Scientist: The target is an Ltp family lipoprotein from Nocardioides, possibly one domain of it: MTASQENAIKSAESYLDMSGFSRQGLIDQLSSQYGDDYPRADAIFAVNHLDVDWNAEAVESAESYLDMSGFSRQGLIDQLSSQYGDQYTVAQATYAANKVGL

The starting nanobody, numbered sequentially, is: DVQLVESGGGLVQPGGSLRLSCAASGRTFSIDAMGWFRQAPGKEREFVVAIRFNGITNDAVSLEGRFTISRDNAKNTVYLQINSLRPEDTAVYYCASAEYFSGTGIDLLEFWDYWGQGTLVTVSS

Modelled complex:
Amino acid sequence: MTASQENAIKSAESYLDMSGFSRQGLIDQLSSQYGDDYPRADAIFAVNHLDVDWNAEAVESAESYLDMSGFSRQGLIDQLSSQYGDQYTVAQATYAANKVGL
Amino acid sequence: DVQLVESGGGLVQPGGSLRLSCAASGRTFSIDAMGWFRQAPGKEREFVVAIRFNGITNDAVSLEGRFTISRDNAKNTVYLQINSLRPEDTAVYYCASAEYFSGTGIDLLEFWDYWGQGTLVTVSS
């Protein structure tokens, strides 16, 4: 592995320890010039290298939203699966809504 | 709707520090991200830093870590600590909030739903 790939993995692990992320959301956080500014290929490499349970991440994000505010089931699913926001798949967002009891 | 009120601007010496505040009111339970933009005279409004409700931050690399954002979710307030101020930091600083965070659109004004009226920071030369 290159040094950039190794550092991207460490950064990805740190983000996942802090909060829930979708696969695409984590890639964006690592590769954005307003995030860590890794080359996108290295961000993709790092995320693929980690064996992430994206359903569990969606549950973590759902729990965070419910700690902040009340949501209807559809409202939570919409929030988690927005292509301009958290970017979970609808299946992952639905799984999370079920798991948190909505 | 959401109303945003900035405070804490003023005149400071180069190398000094300043803390800006932005308090949100109204429909605050749907705010995912809050952030700061700035507009220097004759320049376009530019992204400075943002924070999500979960604590993840994004900031412009060019600011070299001199700008630190924090968020008090119980008060619906964000703070911007600006250290090592330089004359080029002179600008009107605007608070903004977004119902839906967009990492790819974070620097685009149309992805931010509500804006404060701004607070002026002047760094003497």
């Amino acid at each position: 592995m290159t040094a950039s790939q190794e550092n991207a993995i460490k950064s990805a692990e740190s983000y996942l320890d802090m909060s829930g992320f979708s696969r695409q959301g984590l890639i964006d956080q690592l590769s954005s010039q307003y995030g860590d500014d890794y080359p996108r290929a290295d961000a993709i490499f790092a995320v693929n290298h980690l064996d992430v349970d994206w359903n569990a991440e969606a549950v973590e994000s759902a729990e965070s939203y419910l700690d902040m505010s009340g949501f209807s089931r559809q409202g939570l699913i919409d929030q988690l699966s927005s292509q301009y926001g958290d970017q979970y798949t609808v299946a992952q967002a639905t799984y999370a809504a079920n798991k948190v009891g909505l | 709707d959401v109303q945003l009120v900035e405070s804490g601007g003023g005149l400071v010496q180069p190398g000094g520090s300043l803390r800006l505040s932005c308090a949100a009111s109204g429909r605050t339970f749907s705010i995912d991200a809050m952030g700061w933009f700035r507009q220097a005279p004759g320049k376009e409004r530019e992204f400075v830093v943002a924070i999500r409700f979960n604590g993840i931050t994004n900031d412009a690399v060019s600011l070299e870590g001199r700008f630190t954002i924090s968020r008090d979710n119980a008060k619906n307030t964000v703070y911007l600590q600006i250290n090592s101020l330089r004359p080029e930091d002179t600008a009107v600083y605007y608070c903004a909030s977004a119902e839906y965070f967009s990492g790819t659109g974070i620097d685009l004004l149309e992805f931010w739903d509500y804006w404060g009226q701004g607070t002026l920071v002047t760094v003497s030369s």

Colleague: All structures and binding changes here are computed rather than measured.

Scientist: Is binding worse or better with the binder's Phe29 to Ser?

Colleague: Predicted worse, with no reliable pose. In CDR1, Phe29 hydrogen-bonds to target Ser69 through its backbone. Serine could too, so that contact doesn't explain the loss.

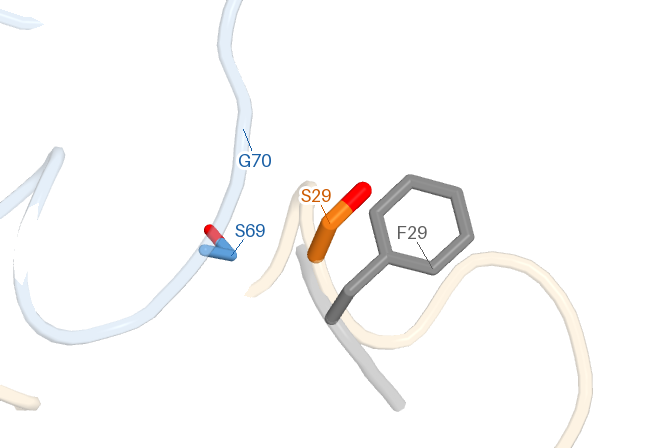
Phe29 to Ser near target Ser69 and Gly70, with the old side chain gray, the new orange and target residues blue. These views use one predicted model apiece and draw its polar contacts as dashes; the description keeps to bonds found in a majority of the models.

Scientist: Does Gly103 to Pro, in CDR3, lose or gain affinity?

Colleague: It gains greatly in the model, becoming the current lead. Glycine has no stable contact; proline rests against target Asp28 and Gln29, and its backbone hydrogen-bonds to target Ser32. Binder Asp32, Glu99 and Tyr100 also gain contacts, though Phe111 loses one. Proline's ring probably stiffens the loop in a useful shape.

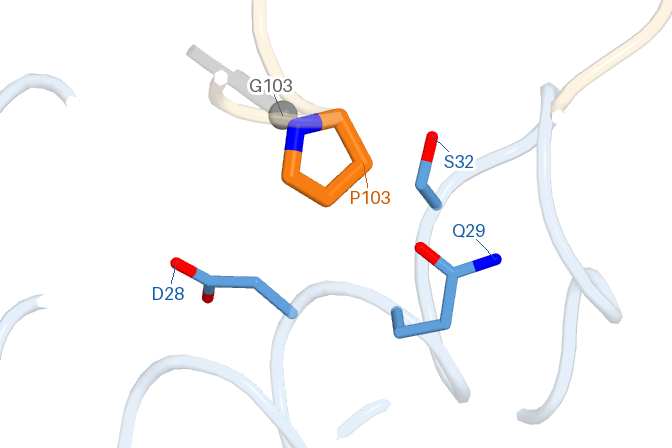
Gly103 to Pro beside target Asp28, Gln29 and Ser32.

Scientist: True or false: Phe29 to Val with Phe101 to Trp costs binding.

Colleague: True, with a large predicted loss and no dependable pose. Phe29 only grazes target Met68 and Ser69, and Phe101 the patch around target Tyr84. Such light contacts explain little, and neither edit is isolated.

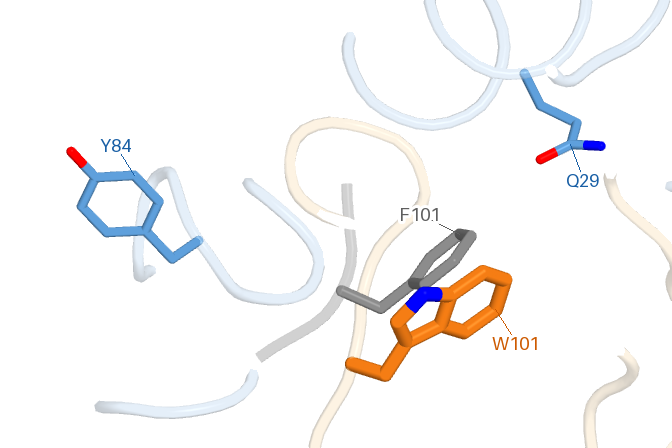
Phe101 to Trp near target Gln29 and Tyr84.

Scientist: Does Phe29 to Pro with Gly55 to Val strengthen or weaken binding?

Colleague: It's predicted to weaken it sharply, leaving the pose uncertain. Both original residues merely brush target Met68 or Met18, respectively. Proline and valine restrict the backbone, so either might distort its loop.

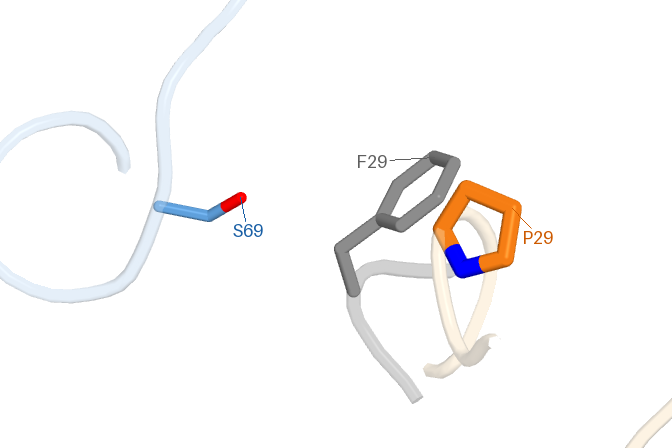
Phe29 to Pro near target Ser69, with the variant laid onto the earlier pose.

Scientist: What would you expect from Asn58 to Ser, in CDR2?

Colleague: Expect much weaker binding, with no settled pose. Asn58 hydrogen-bonds to target Gln29 and the backbone of target Tyr34, while lying against that tyrosine. Serine is probably too short to bridge both.

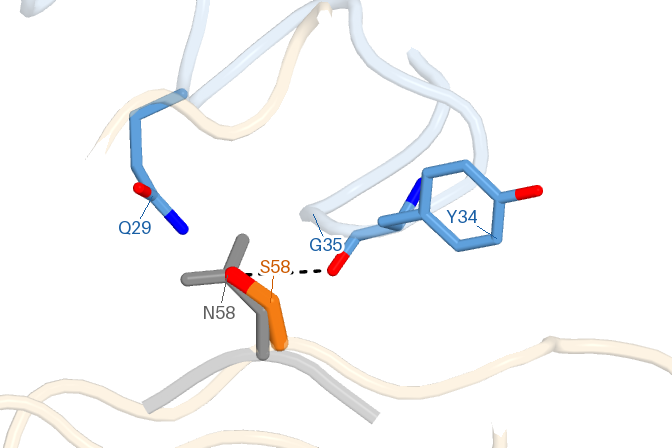
Asn58 to Ser beside target Gln29, Tyr34 and Gly35.

Scientist: Worse or better with Thr104 to Asn and Ile106 to Val?

Colleague: Predicted better, so both join the current lead. Threonine simply touches target Asp28, whereas asparagine's amide adds a hydrogen bond. Valine keeps isoleucine's contact with target Tyr34, and binder Asn73 now meets target Met68. The new bond may help, but the edits aren't separated.

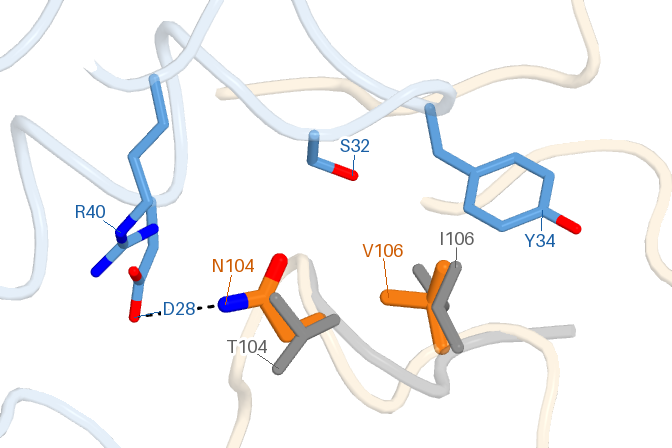
Thr104 to Asn and Ile106 to Val near target Asp28, Ser32, Tyr34 and Arg40.

Scientist: Does Phe29 to Ser with Pro103 to Leu lose or gain affinity?

Colleague: It loses predicted affinity. Position 29 stays peripheral. Leucine still covers target Asp28 and Gln29, but the backbone bond to target Ser32 disappears. The pose shifts, bringing binder Val61 onto target Gln33 and breaking binder Arg52's salt bridge with target Asp86. Either edit could contribute.

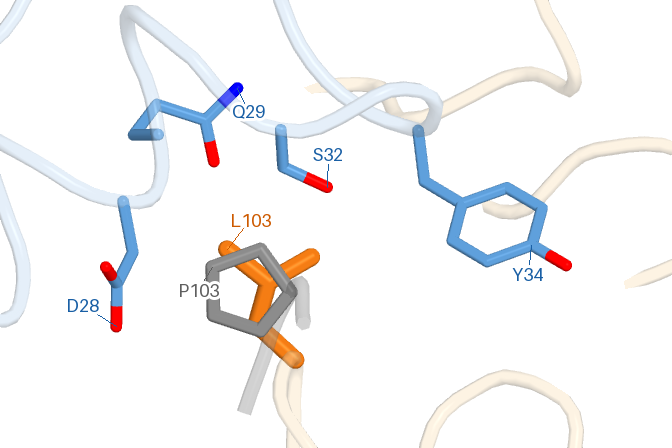
Pro103 to Leu near target Asp28, Gln29, Ser32 and Tyr34.

Scientist: True or false: Phe29 to Trp with Pro103 to Ser costs binding.

Colleague: True, heavily, in the prediction, and no trustworthy pose emerges. Phe29 only skims target Ser69, while Pro103 engages target Asp28, Gln29 and Ser32. Serine may loosen CDR3, though tryptophan's bulk could also matter.

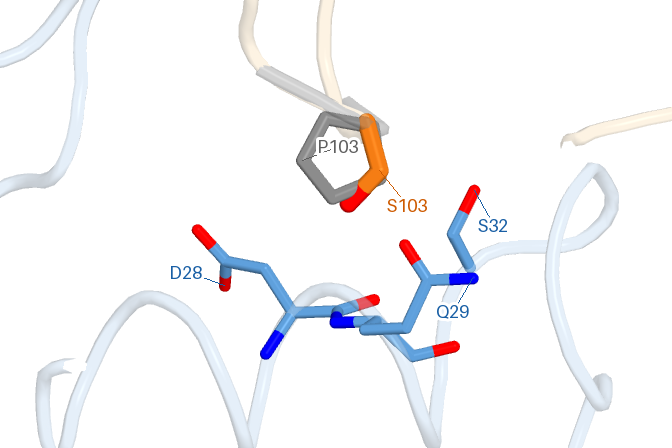
Pro103 to Ser beside target Asp28, Gln29 and Ser32.

Scientist: Does Val106 to Leu with Asp107 to Ile strengthen or weaken binding?

Colleague: It's predicted to weaken it greatly, without a clear pose. Both original residues lie against target Tyr34, and Asp107 hydrogen-bonds to it. Isoleucine's side chain cannot make that bond, and leucine may fit differently.

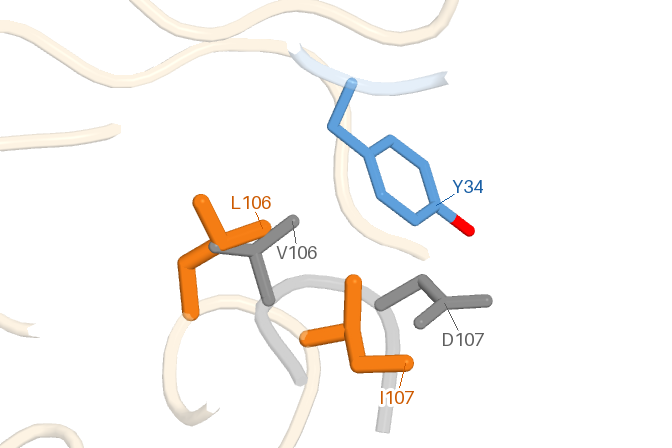
Val106 to Leu and Asp107 to Ile around target Tyr34.

Scientist: What would you expect from Tyr100 to Glu with Phe101 to Tyr?

Colleague: Expect much weaker binding. Tyr100 spans target Gln79, Ser82 and Tyr84; glutamate hydrogen-bonds to Ser82 and touches Tyr84 but leaves Gln79. Position 101 keeps its backbone bond to Tyr84. Replacing a broad ring with a negative charge near target Asp78 may hurt, though that edit isn't isolated.

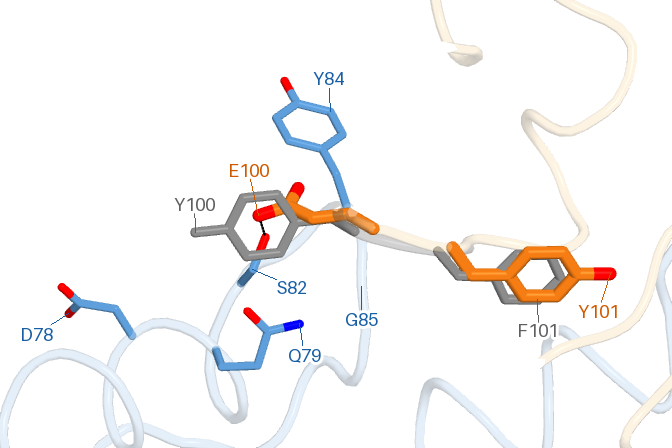
Tyr100 to Glu and Phe101 to Tyr near target Asp78, Gln79, Ser82, Tyr84 and Gly85.

Scientist: Worse or better with Glu99 to Arg and Gly105 to Leu?

Colleague: Predicted better, and the current lead takes both. Arginine keeps glutamate's backbone bond to target Gln79 and also lies against that residue. Leucine grazes target Tyr84, where glycine had no lasting contact. Binder Arg52 trades its bonds to target Tyr65 and Asp86 for one to target Gln29. Positive charge may suit this acidic target, but either edit could be responsible.

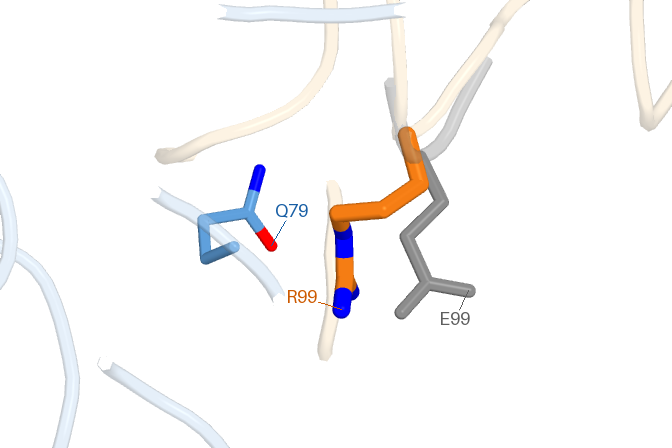
Glu99 to Arg beside target Gln79.

Scientist: Does Ser30 to Gly with Asn58 to Ser lose or gain affinity?

Colleague: It loses affinity in the model. Glycine gives up Ser30's hydrogen bond to the backbone of target Met68. Ser58 holds target Tyr34 but misses target Gln29, and binder Phe101 loses its backbone bond to target Tyr84.

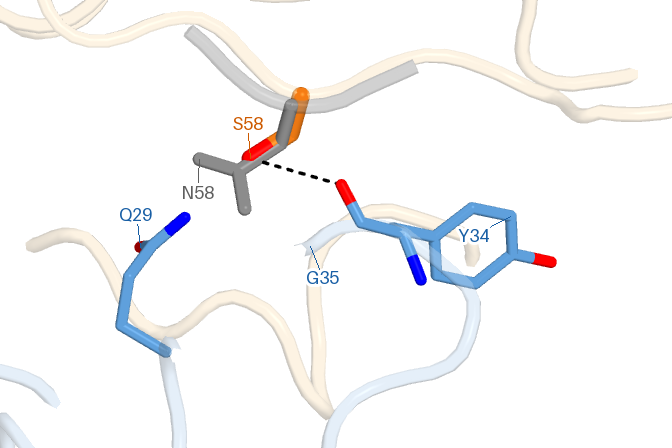
Asn58 to Ser near target Gln29, Tyr34 and Gly35.

Scientist: True or false: Asn58 to Ser with Phe101 to Tyr costs binding.

Colleague: False; predicted binding is about the same, and the current lead stays. Ser58 still touches target Tyr34 but lacks asparagine's hydrogen bonds. Tyr101 bonds to target Gln29 instead of Tyr84, and binder Arg52 regains its salt bridge. These contacts may compensate for the shorter side chain.

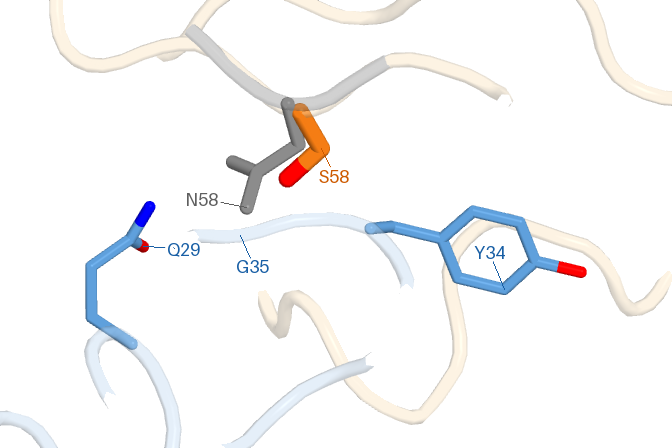
Asn58 to Ser alongside target Gln29, Tyr34 and Gly35.

Scientist: Does Ser30 to Gly alone strengthen or weaken binding?

Colleague: Neither; predicted binding barely changes, so it isn't kept. The bond to target Met68 goes, while binder Ile56 and Thr57 pick up contacts. That points to Asn58 to Ser as the costly edit when the two are paired.

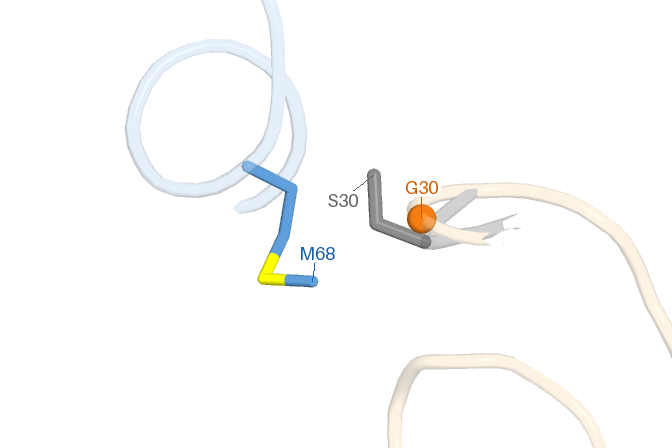
Ser30 to Gly beside target Met68.

Scientist: What would you expect from Phe53 to Trp with Asn58 to Lys?

Colleague: Expect far weaker binding and no convincing pose. Phe53 nestles against target Ser64, Tyr65 and Met68, where tryptophan may be too large. Lysine probably can't reproduce Asn58's bridge between target Gln29 and Tyr34. Either could account for it.

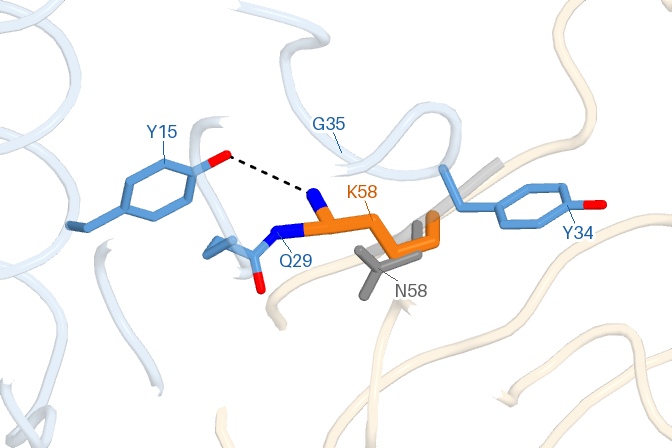
Asn58 to Lys near target Tyr15, Gln29, Tyr34 and Gly35.

Scientist: Worse or better with Ser30 to Gly and Tyr100 to Ser?

Colleague: Predicted worse. Gly30 again drops the bond to target Met68, which alone makes little difference. The likelier cause is Ser100, which only brushes target Tyr84 and Gly85, where tyrosine's ring covers target Gln79, Ser82 and Tyr84.

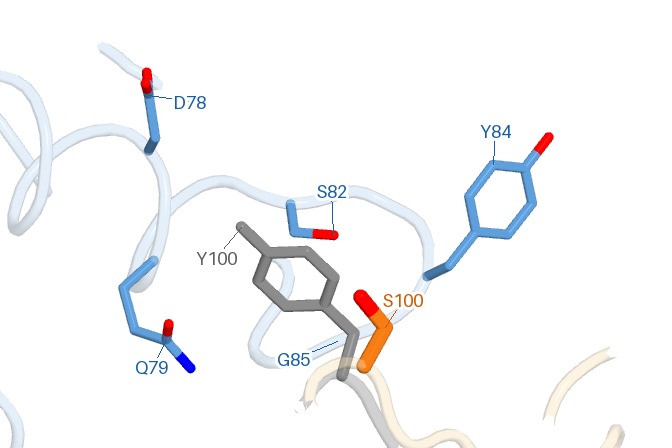
Tyr100 to Ser near target Asp78, Gln79, Ser82, Tyr84 and Gly85.

Scientist: Does Ile56 to Gly, in CDR2, lose or gain affinity?

Colleague: It loses predicted affinity. Isoleucine sits against target Tyr15 and Phe21, while glycine makes no consistent contact. Those rings apparently want a hydrophobic partner.

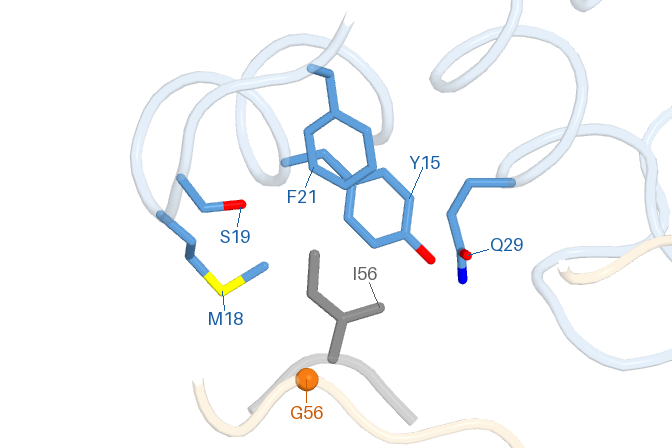
Ile56 to Gly near target Tyr15, Met18, Ser19, Phe21 and Gln29.

Scientist: Which design is best overall, and what does this target want?

Colleague: The best carries Glu99 to Arg, Gly103 to Pro, Thr104 to Asn, Gly105 to Leu and Ile106 to Val. It's predicted to bind far better than the start, with a confidently modelled interface: DVQLVESGGGLVQPGGSLRLSCAASGRTFSIDAMGWFRQAPGKEREFVVAIRFNGITNDAVSLEGRFTISRDNAKNTVYLQINSLRPEDTAVYYCASARYFSPNLVDLLEFWDYWGQGTLVTVSS

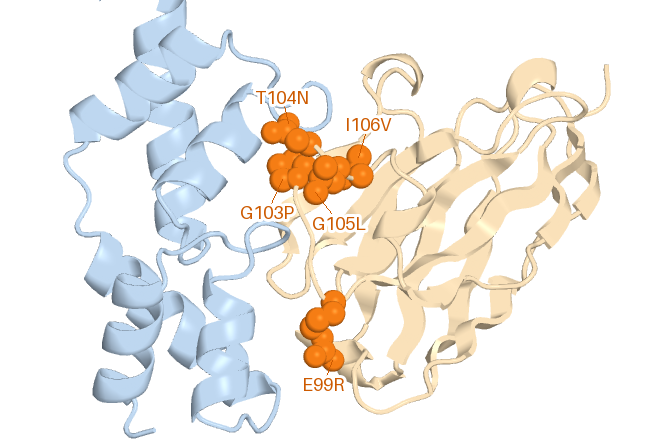
The final complex, target pale blue and binder pale orange, with side chains that differ from the start as orange spheres.

Colleague: In CDR3, the predictions favor rigid Pro103 by target Asp28 and Ser32, and a broad ring at 100 across target Gln79, Ser82 and Tyr84. Arg99 with Leu105, and Asn104 with Val106, are supported only as pairs.

Around target Tyr34, they favor binder Phe47 and Val106 for nonpolar contact, and Asn58 and Asp107 for hydrogen bonds. In CDR2, they favor hydrophobic Ile56 against target Tyr15 and Phe21, and Phe53 against target Tyr65 and Met68.

They argue against shrinking binder positions 56 or 100, or shortening Asn58 without another partner for target Gln29. Binder Ser30 seems dispensable, but every variant replacing Phe29 is predicted to bind worse, despite its light contact.